# Editing an antibody Fv against ribosomal protein uL29

The target, large ribosomal subunit protein uL29 from Chloroflexota: MKVQEVRSLDDQQIEEEIQKSYRELMSLRFKAATNQVTDTNEPNNVRKTLARLYTVKREREILGETNG

The starting antibody Fv: VH: QVQLVQSGAEVKKPGASVKVSCKASGYTSTSSKIHWVRQAPGQGLEWMGTININSGSTNYAQKFQGRVSMTRDTSTSTVYMELSSLRYEDTAVYYCARFDSQLKQKGGKREREFSSYWGQGTLVTVSS VL: QSVLTQPASVSGSPGQSITISCTGTSSSNVDLDFVSWYQQHPGKAPKLMIYEVSKRASGVSSRFSGSKSGNTASLTISGLQAEDEADYYCFSLDFTIGIVFGGGTKLTVL

Predicted starting complex, target first:
Amino acid sequence: MKVQEVRSLDDQQIEEEIQKSYRELMSLRFKAATNQVTDTNEPNNVRKTLARLYTVKREREILGETNG
Amino acid sequence: QVQLVQSGAEVKKPGASVKVSCKASGYTSTSSKIHWVRQAPGQGLEWMGTININSGSTNYAQKFQGRVSMTRDTSTSTVYMELSSLRYEDTAVYYCARFDSQLKQKGGKREREFSSYWGQGTLVTVSS
Amino acid sequence: QSVLTQPASVSGSPGQSITISCTGTSSSNVDLDFVSWYQQHPGKAPKLMIYEVSKRASGVSSRFSGSKSGNTASLTISGLQAEDEADYYCFSLDFTIGIVFGGGTKLTVL
């Protein structure tokens, strides 16, 4: 997910995508352990998406953009 | 329609303290934080710190740690910035600011719009 | 020192285009995908012109545009007018410091 797509998400959607990304990483770890057929770039793409989600989350916390 | 209205200009001596107020006037801000930014004459904008208007938690720029105190009064929708041990270099205009974002619908797409709201500024002059 | 570097001044003639740069320093944690641009006329509070690199704030002329390449964000003003004479600040977030402003650029319209 590109940073521009992440910035269109509200705070609840960002949290949902963070949880989805963690579940995806755990699934990829399980696939690697059981069949050893894993594209080495697929986990990196998920980690990049997760990093972008946390970056936008942190930016919103610093500025105080969150609806009270 | 959102207005941040600050207290009036102040003249202080070196070593004194100043307390500047910033009141939200009009309706709506979705922002949870008020930021303080100062500008010395002929100089750039300098962030001083932030207060969460709901919790009262603060985060100060390291340069001002130990000299700045930010507080709020929820009953009047007012925040305060107090700067102590004033020096000549603290002569500046002091602004309060809020940053909001809102989800807007454009052409069947939802986009977040970012806005900023600034007070009118408060001149603090430090002279003997 | 600011972690965002701007030229001290730029100038242009009416009708021309000018560009103001904003460069992150090599050791900064500045988010250059979040850069905003503020215009400030003398005696007035800053006004938001551009946010998230290239998005125009509500009511801002299409003569104002923003872009980013590598470690440098740019504000471009086309069809330069006398009213554009002001100070311009880039703005972003540094994840160690907090809110950061560039040093500012004085635009003179000749």

The site combines the target's N-terminal region, around R7, with the helix spanning T55 to L63 and the loop after it. Heavy-chain K33, H35, F99 and F114 and light-chain F34, L93 and I99 surround target L63, while light-chain D31 forms a salt bridge with target R7. Numbering is sequential along each chain.

All structures and binding effects here are computed, not measured. Each candidate is built on and compared with the baseline, the best design so far.

## Heavy-chain R110W / light-chain F91L

Here heavy-chain R110W with light-chain F91L lowers predicted binding, and the baseline stays. R110 in CDR-H3 grazes target S8 and Q13, and F91 in CDR-L3 grazes L63; neither replacement makes steady contact. Heavy-chain R112 gains backbone hydrogen bonds to target R7 and L9, but light-chain D31 loses its salt bridge to R7, a possible cause of the decline.

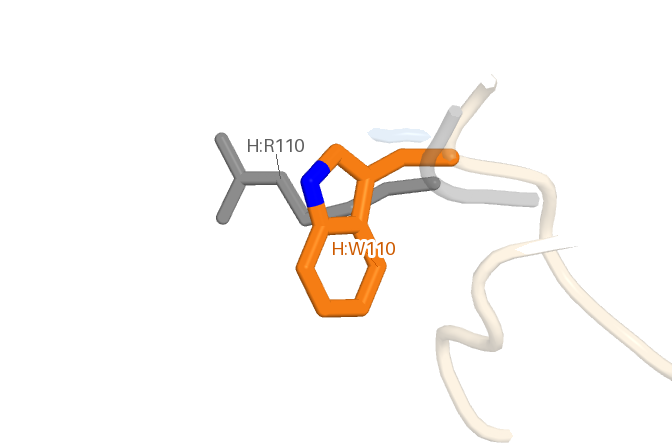
Heavy-chain R110W, with old side chains gray, new ones orange and target residues blue in all close-ups, though none of the target is near enough to appear here. Each close-up shows one of several predicted models, with close polar atoms joined by dashes; only those that persist from model to model count as bonds in the text.

## Heavy-chain K33Y/F99W

Relative to the baseline, heavy-chain K33Y/F99W sharply lowers predicted affinity. K33 in CDR-H1 hydrogen-bonds to the backbone of target E61 and lies against L63 and G64; F99 in CDR-H3 also touches L63. The candidate has no reliable pose, and two bulky rings may crowd this region.

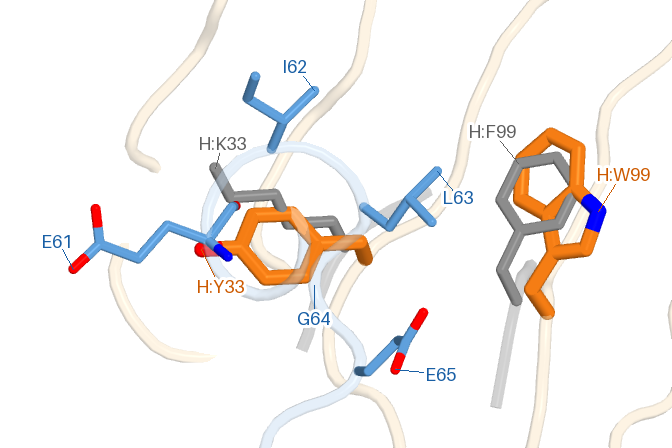
Heavy-chain K33Y/F99W overlaid on the earlier pose, beside target E61 to E65.

## Light-chain D31S/L93Y

Predicted binding deteriorates greatly with light-chain D31S/L93Y. Serine removes the CDR-L1 charge that pairs with target R7, while tyrosine enlarges a CDR-L3 side chain resting against target E59 and L63. Either could be responsible, and no dependable pose emerges to separate them.

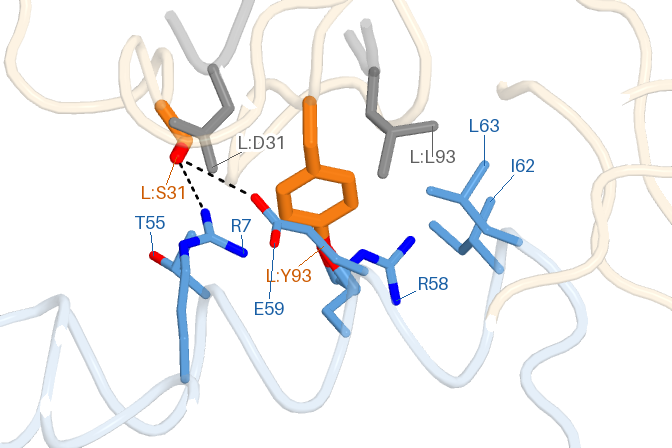
Light-chain D31S/L93Y with target R7, E59 and L63.

## Heavy-chain S101N / light-chain F34L/L93P

Heavy-chain S101N with light-chain F34L/L93P makes predicted binding much weaker. S101 hydrogen-bonds to target E65, and F34 and L93 both cover E59 and L63. The new arrangement is uncertain, but losing an aromatic face and constraining the backbone with proline could disrupt that cover.

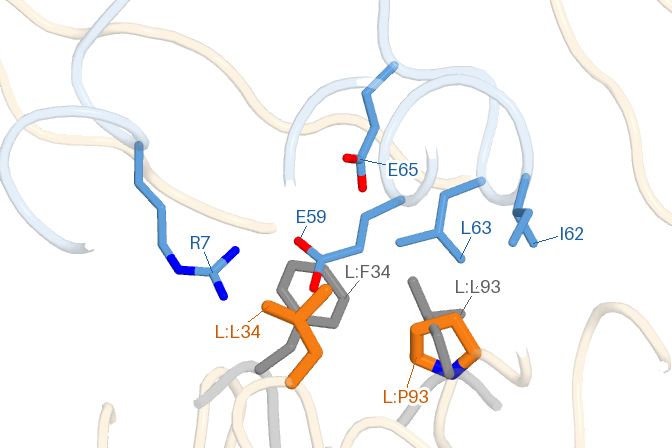
Light-chain F34L/L93P near target E59, I62 and L63.

## Heavy-chain S32W/H35M

The computed effect of heavy-chain S32W/H35M is strongly detrimental. S32 shares a backbone hydrogen bond with target G64, and H35 both contacts L63 and hydrogen-bonds to its backbone. Methionine cannot reproduce histidine's bond, and tryptophan adds bulk. With no trustworthy pose, these remain possible explanations.

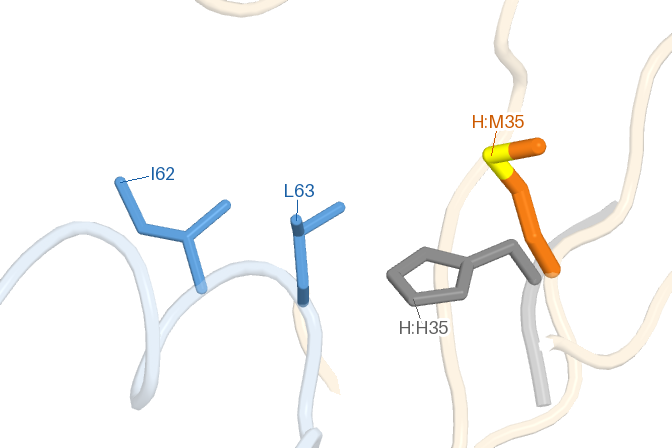
Heavy-chain H35M overlaid on the earlier pose, beside target I62 and L63.

## Heavy-chain S32R / light-chain F34I

Should the binder carry heavy-chain S32R and light-chain F34I, its affinity is expected to fall. The model cannot place this candidate confidently. Arginine could in principle keep the backbone bond to target G64, whereas isoleucine lacks the broad ring that F34 lays against target E59 and L63.

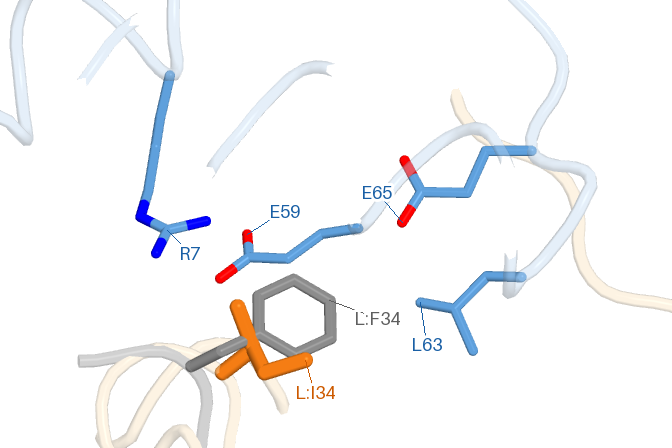
Light-chain F34I with target R7, E59 and L63.

## Heavy-chain T30V/F114L

Here heavy-chain T30V/F114L lowers modelled binding and leaves the pose unresolved. T30 only brushes target T66 and N67, while F114 rests against L63 and E65. Valine removes a hydroxyl and leucine shrinks a hydrophobic surface, but their effects cannot be separated.

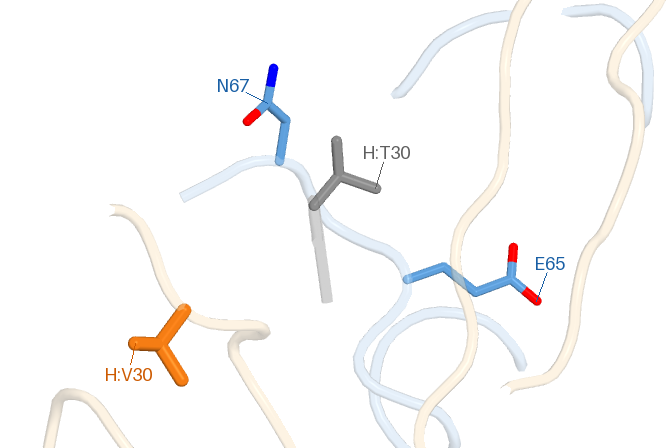
Heavy-chain T30V overlaid on the earlier pose, near target E65 and N67.

## Heavy-chain F99D / light-chain I99Q

Against the baseline, heavy-chain F99D with light-chain I99Q greatly lowers predicted affinity. Both original residues offer nonpolar surface to target L63. No convincing pose results, plausibly because a carboxylate and an amide would give up water to sit beside a leucine side chain that cannot hydrogen-bond with them.

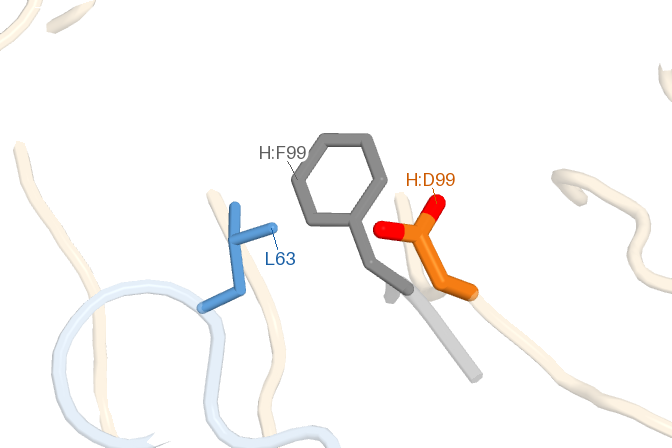
Heavy-chain F99D overlaid on the earlier pose, beside target L63.

## Heavy-chain S101G / light-chain S28A/I99V

Predicted binding improves with heavy-chain S101G and light-chain S28A/I99V, and this candidate becomes the baseline. Glycine gives up serine's hydrogen bond to target E65, valine only grazes target I62 and L63, and position 28 makes no steady contact before or after.

Heavy-chain L103 now reaches target D10, while heavy-chain R112 leaves S8. Glycine may let CDR-H3 settle differently, but the contacts do not clearly explain the gain.

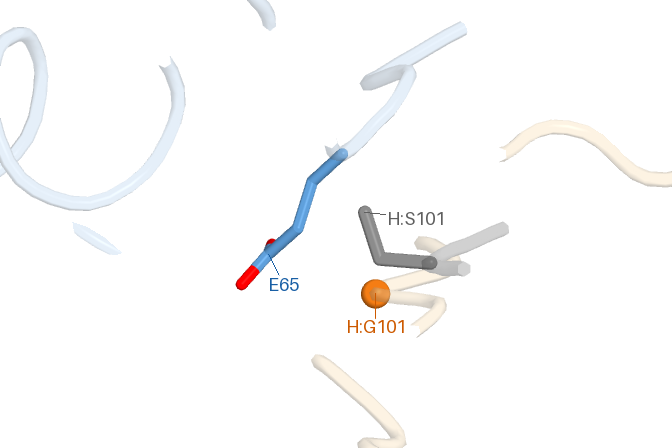
Heavy-chain S101G beside target E65.

## Heavy-chain G101S/Q105K/R112Y

Heavy-chain G101S/Q105K/R112Y makes predicted binding weaker. Baseline R112 forms a salt bridge with target E65, despite lying near the like-charged R60; tyrosine loses that bridge and only skims R7. The restored serine does not recover its E65 bond, and position 105 stays out of steady contact. New light-chain contacts with target R7 and I62 apparently do not compensate.

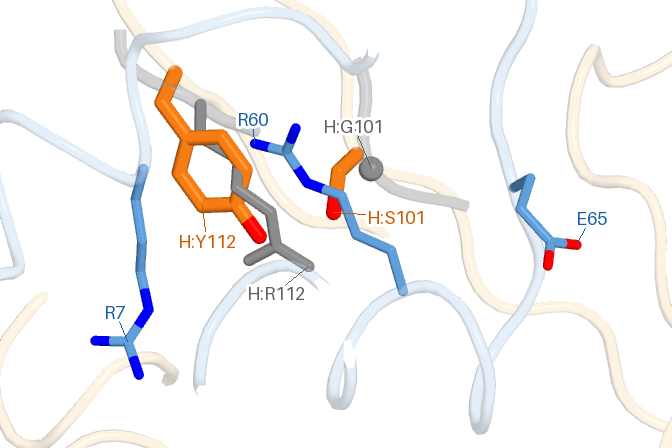
Heavy-chain G101S/R112Y with target R7, R60 and E65.

## Heavy-chain R112N/F114H / light-chain D31K

The effect of heavy-chain R112N/F114H with light-chain D31K on predicted binding is severely detrimental, and no reliable pose is found. The edits remove the charge partners of target E65 and R7 and put a more polar ring beside L63. Lysine might suit nearby target E59, but would probably repel R7.

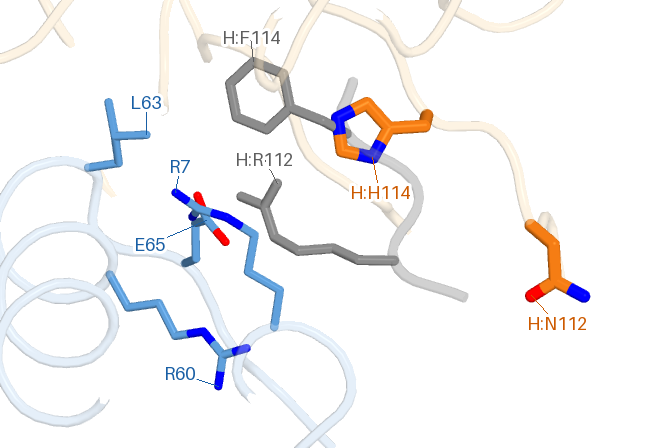
Heavy-chain R112N/F114H overlaid on the earlier pose, with target R7, R60, L63 and E65.

## Light-chain D31P/F34M/V99N

Should the binder carry light-chain D31P/F34M/V99N, its computed affinity falls steeply. Proline cannot form the salt bridge to target R7, methionine replaces the ring against E59 and L63, and asparagine brings polarity near I62 and L63. Without a dependable pose, the cost cannot be apportioned.

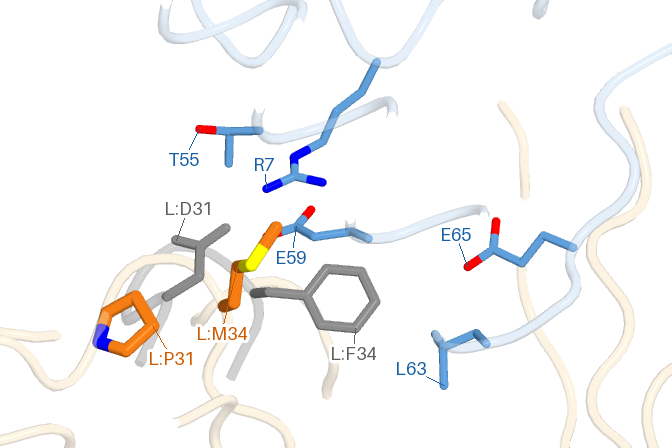
Light-chain D31P/F34M overlaid on the earlier pose, with target R7, E59 and L63.

## Heavy-chain K33Y / light-chain V99F

Here heavy-chain K33Y with light-chain V99F sharply lowers predicted binding. Again the lysine that bonds to the backbone of target E61 is gone, and again the pose is uncertain. That repetition suggests the lysine matters, although phenylalanine could also crowd target I62 and L63.

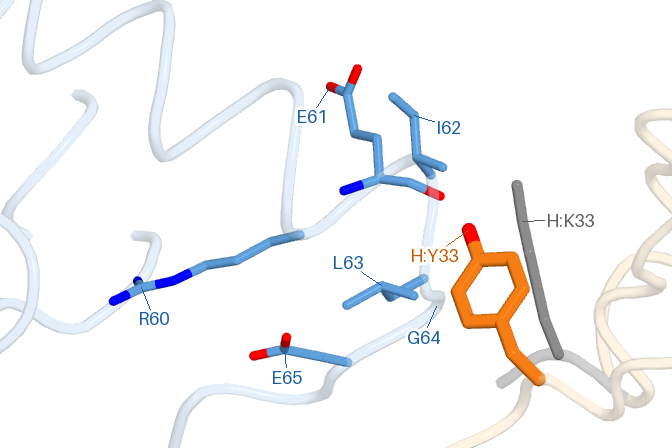
Heavy-chain K33Y overlaid on the earlier pose, beside target R60 to E65.

## Heavy-chain S115N / light-chain L93I

Compared with the baseline, heavy-chain S115N with light-chain L93I raises predicted affinity, and both edits are carried forward. Isoleucine keeps leucine's contacts with target E59 and L63 and adds I62, suggesting that its branching suits this patch. Position 115 has no steady target contact in either form, though an indirect contribution is possible.

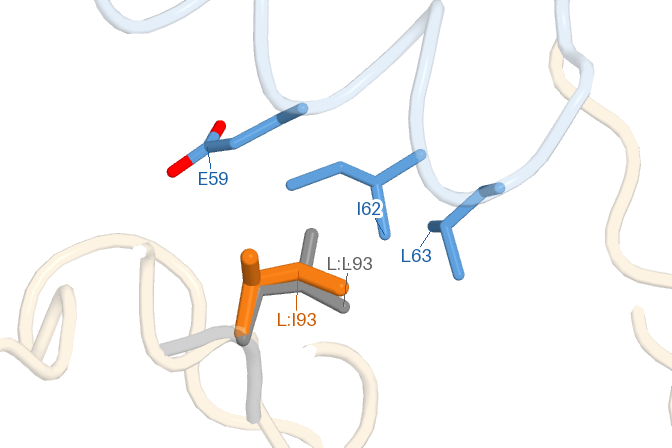
Light-chain L93I against target E59, I62 and L63.

## Heavy-chain R112Y / light-chain F95L

Modelled binding improves with heavy-chain R112Y and light-chain F95L, giving a new baseline. Tyrosine lies against target R7 and E65, trades the E65 salt bridge for a hydrogen bond, and removes the positive charge near R60. L95 still touches target T55 and R58, but loses the E59 contact and a backbone bond to R58.

Light-chain E52 gains a salt bridge to target R7 and light-chain D33 reaches V3, while heavy-chain F114 leaves L63 and E65. Tyrosine engaged poorly in the earlier R112Y candidate, so its value probably depends on its surroundings, perhaps including heavy-chain G101.

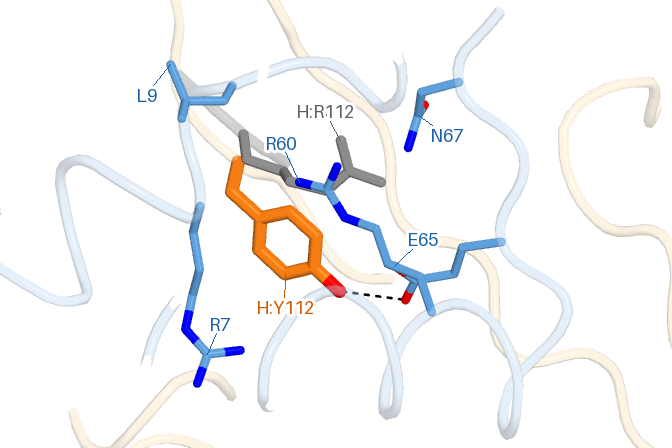
Heavy-chain R112Y with target R7, R60 and E65.

## Heavy-chain T50M / light-chain I93R

Heavy-chain T50M with light-chain I93R makes predicted binding far weaker, with no credible pose. T50 in CDR-H2 only grazes target I62, whereas I93 contacts E59, I62 and L63. Arginine could pair with E59, but its length and charge likely suit the two hydrophobic residues poorly. Methionine may add crowding.

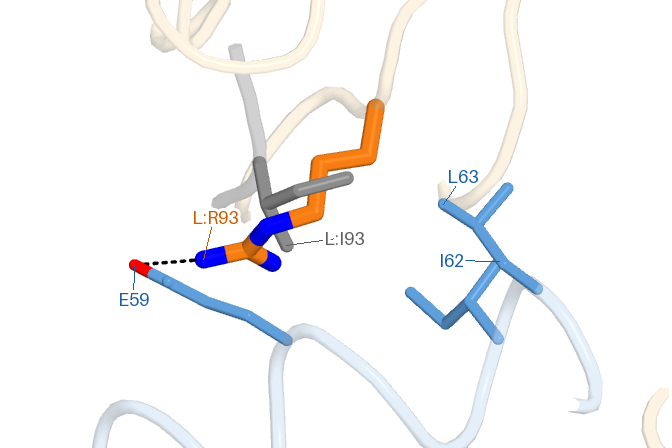
Light-chain I93R near target E59, I62 and L63.

## Heavy-chain S32K/R110K

The predicted effect of heavy-chain S32K/R110K is about neutral, so the baseline stays. K32 keeps the backbone-to-backbone bond with target G64, loses serine's additional bond, and settles against G64 and T66. K110 preserves the salt bridge that R110 now makes with target D10, but drops its hydrogen bonds to S8 and Q13. The changes may be minor or may offset each other.

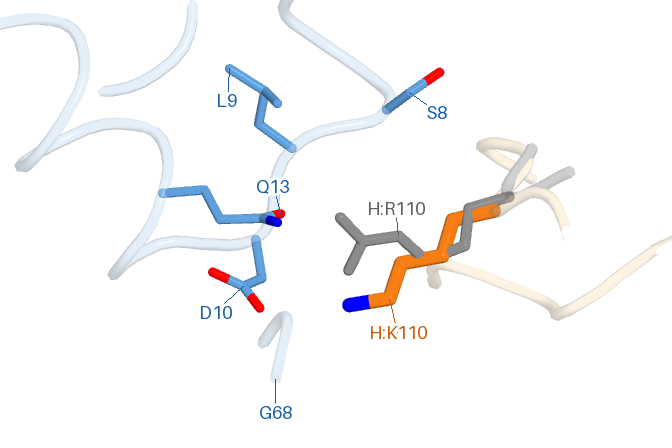
Heavy-chain R110K with target S8, D10 and Q13.

## Heavy-chain L103R/Y112F / light-chain D33W

Should the binder carry heavy-chain L103R/Y112F and light-chain D33W, its affinity is predicted to fall. Where L103 touches target S8 and D10, arginine bonds to the R7 and L9 backbone and pairs with E65, but approaches the positive R60. F112 keeps the R7 contact while losing tyrosine's bond to E65. W33 still touches target V3 and adds a backbone bond to R7.

Heavy-chain F114 regains target L63, but heavy-chain T30 and R110 lose their links to T66 and D10. These losses and the repulsion may outweigh the new bonds.

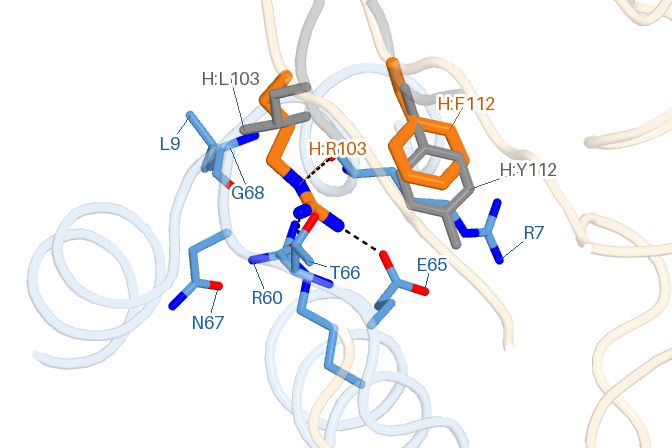
Heavy-chain L103R/Y112F with target R7, L9, R60 and E65.

## The resulting design

The best design carries heavy-chain S101G/R112Y/S115N and light-chain S28A/L93I/F95L/I99V. Its predicted binding is far better than that of the starting Fv, with moderate confidence in the interface.

Its sequence is: VH: QVQLVQSGAEVKKPGASVKVSCKASGYTSTSSKIHWVRQAPGQGLEWMGTININSGSTNYAQKFQGRVSMTRDTSTSTVYMELSSLRYEDTAVYYCARFDGQLKQKGGKREYEFNSYWGQGTLVTVSS VL: QSVLTQPASVSGSPGQSITISCTGTSSANVDLDFVSWYQQHPGKAPKLMIYEVSKRASGVSSRFSGSKSGNTASLTISGLQAEDEADYYCFSIDLTIGVVFGGGTKLTVL

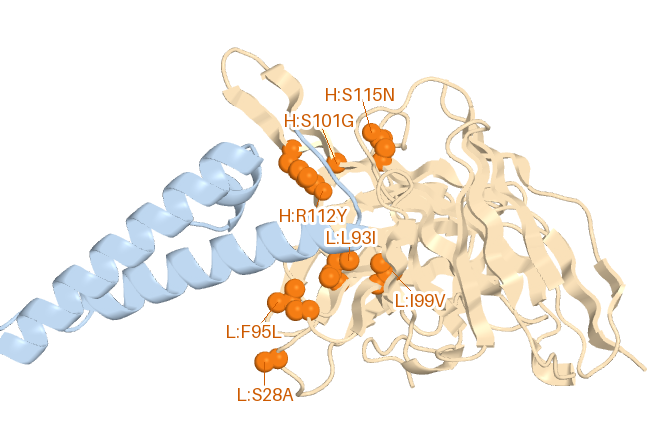
The final complex, with the target pale blue, the binder pale orange and side chains that differ from the start as orange spheres.

## What this target wants from a binder

The predictions favor a close, nonpolar fit around target I62 and L63, supplied by heavy-chain F99, light-chain F34 and a branched aliphatic residue such as light-chain I93. Heavy-chain K33 and H35 add side-chain hydrogen bonds to the backbone of target E61 and L63. Heavy-chain position 32 holds G64 through its backbone and accepts lysine as well as serine.

Around this core, the predictions favor acidic light-chain D31 and E52 facing target R7, and a positive heavy-chain residue at 110 facing D10. Heavy-chain Y112 spans target R7 and E65 in a design with glycine at 101, and light-chain L95 suffices against T55 and R58.

The edits to avoid, on these predictions, add bulk, charge or polarity against target L63, replace the light-chain F34 ring, or remove light-chain D31's charge. Positive charge near target R60 also warrants caution. Because every candidate combines edits, these preferences are inferences from combinations, and no single edit's contribution is established.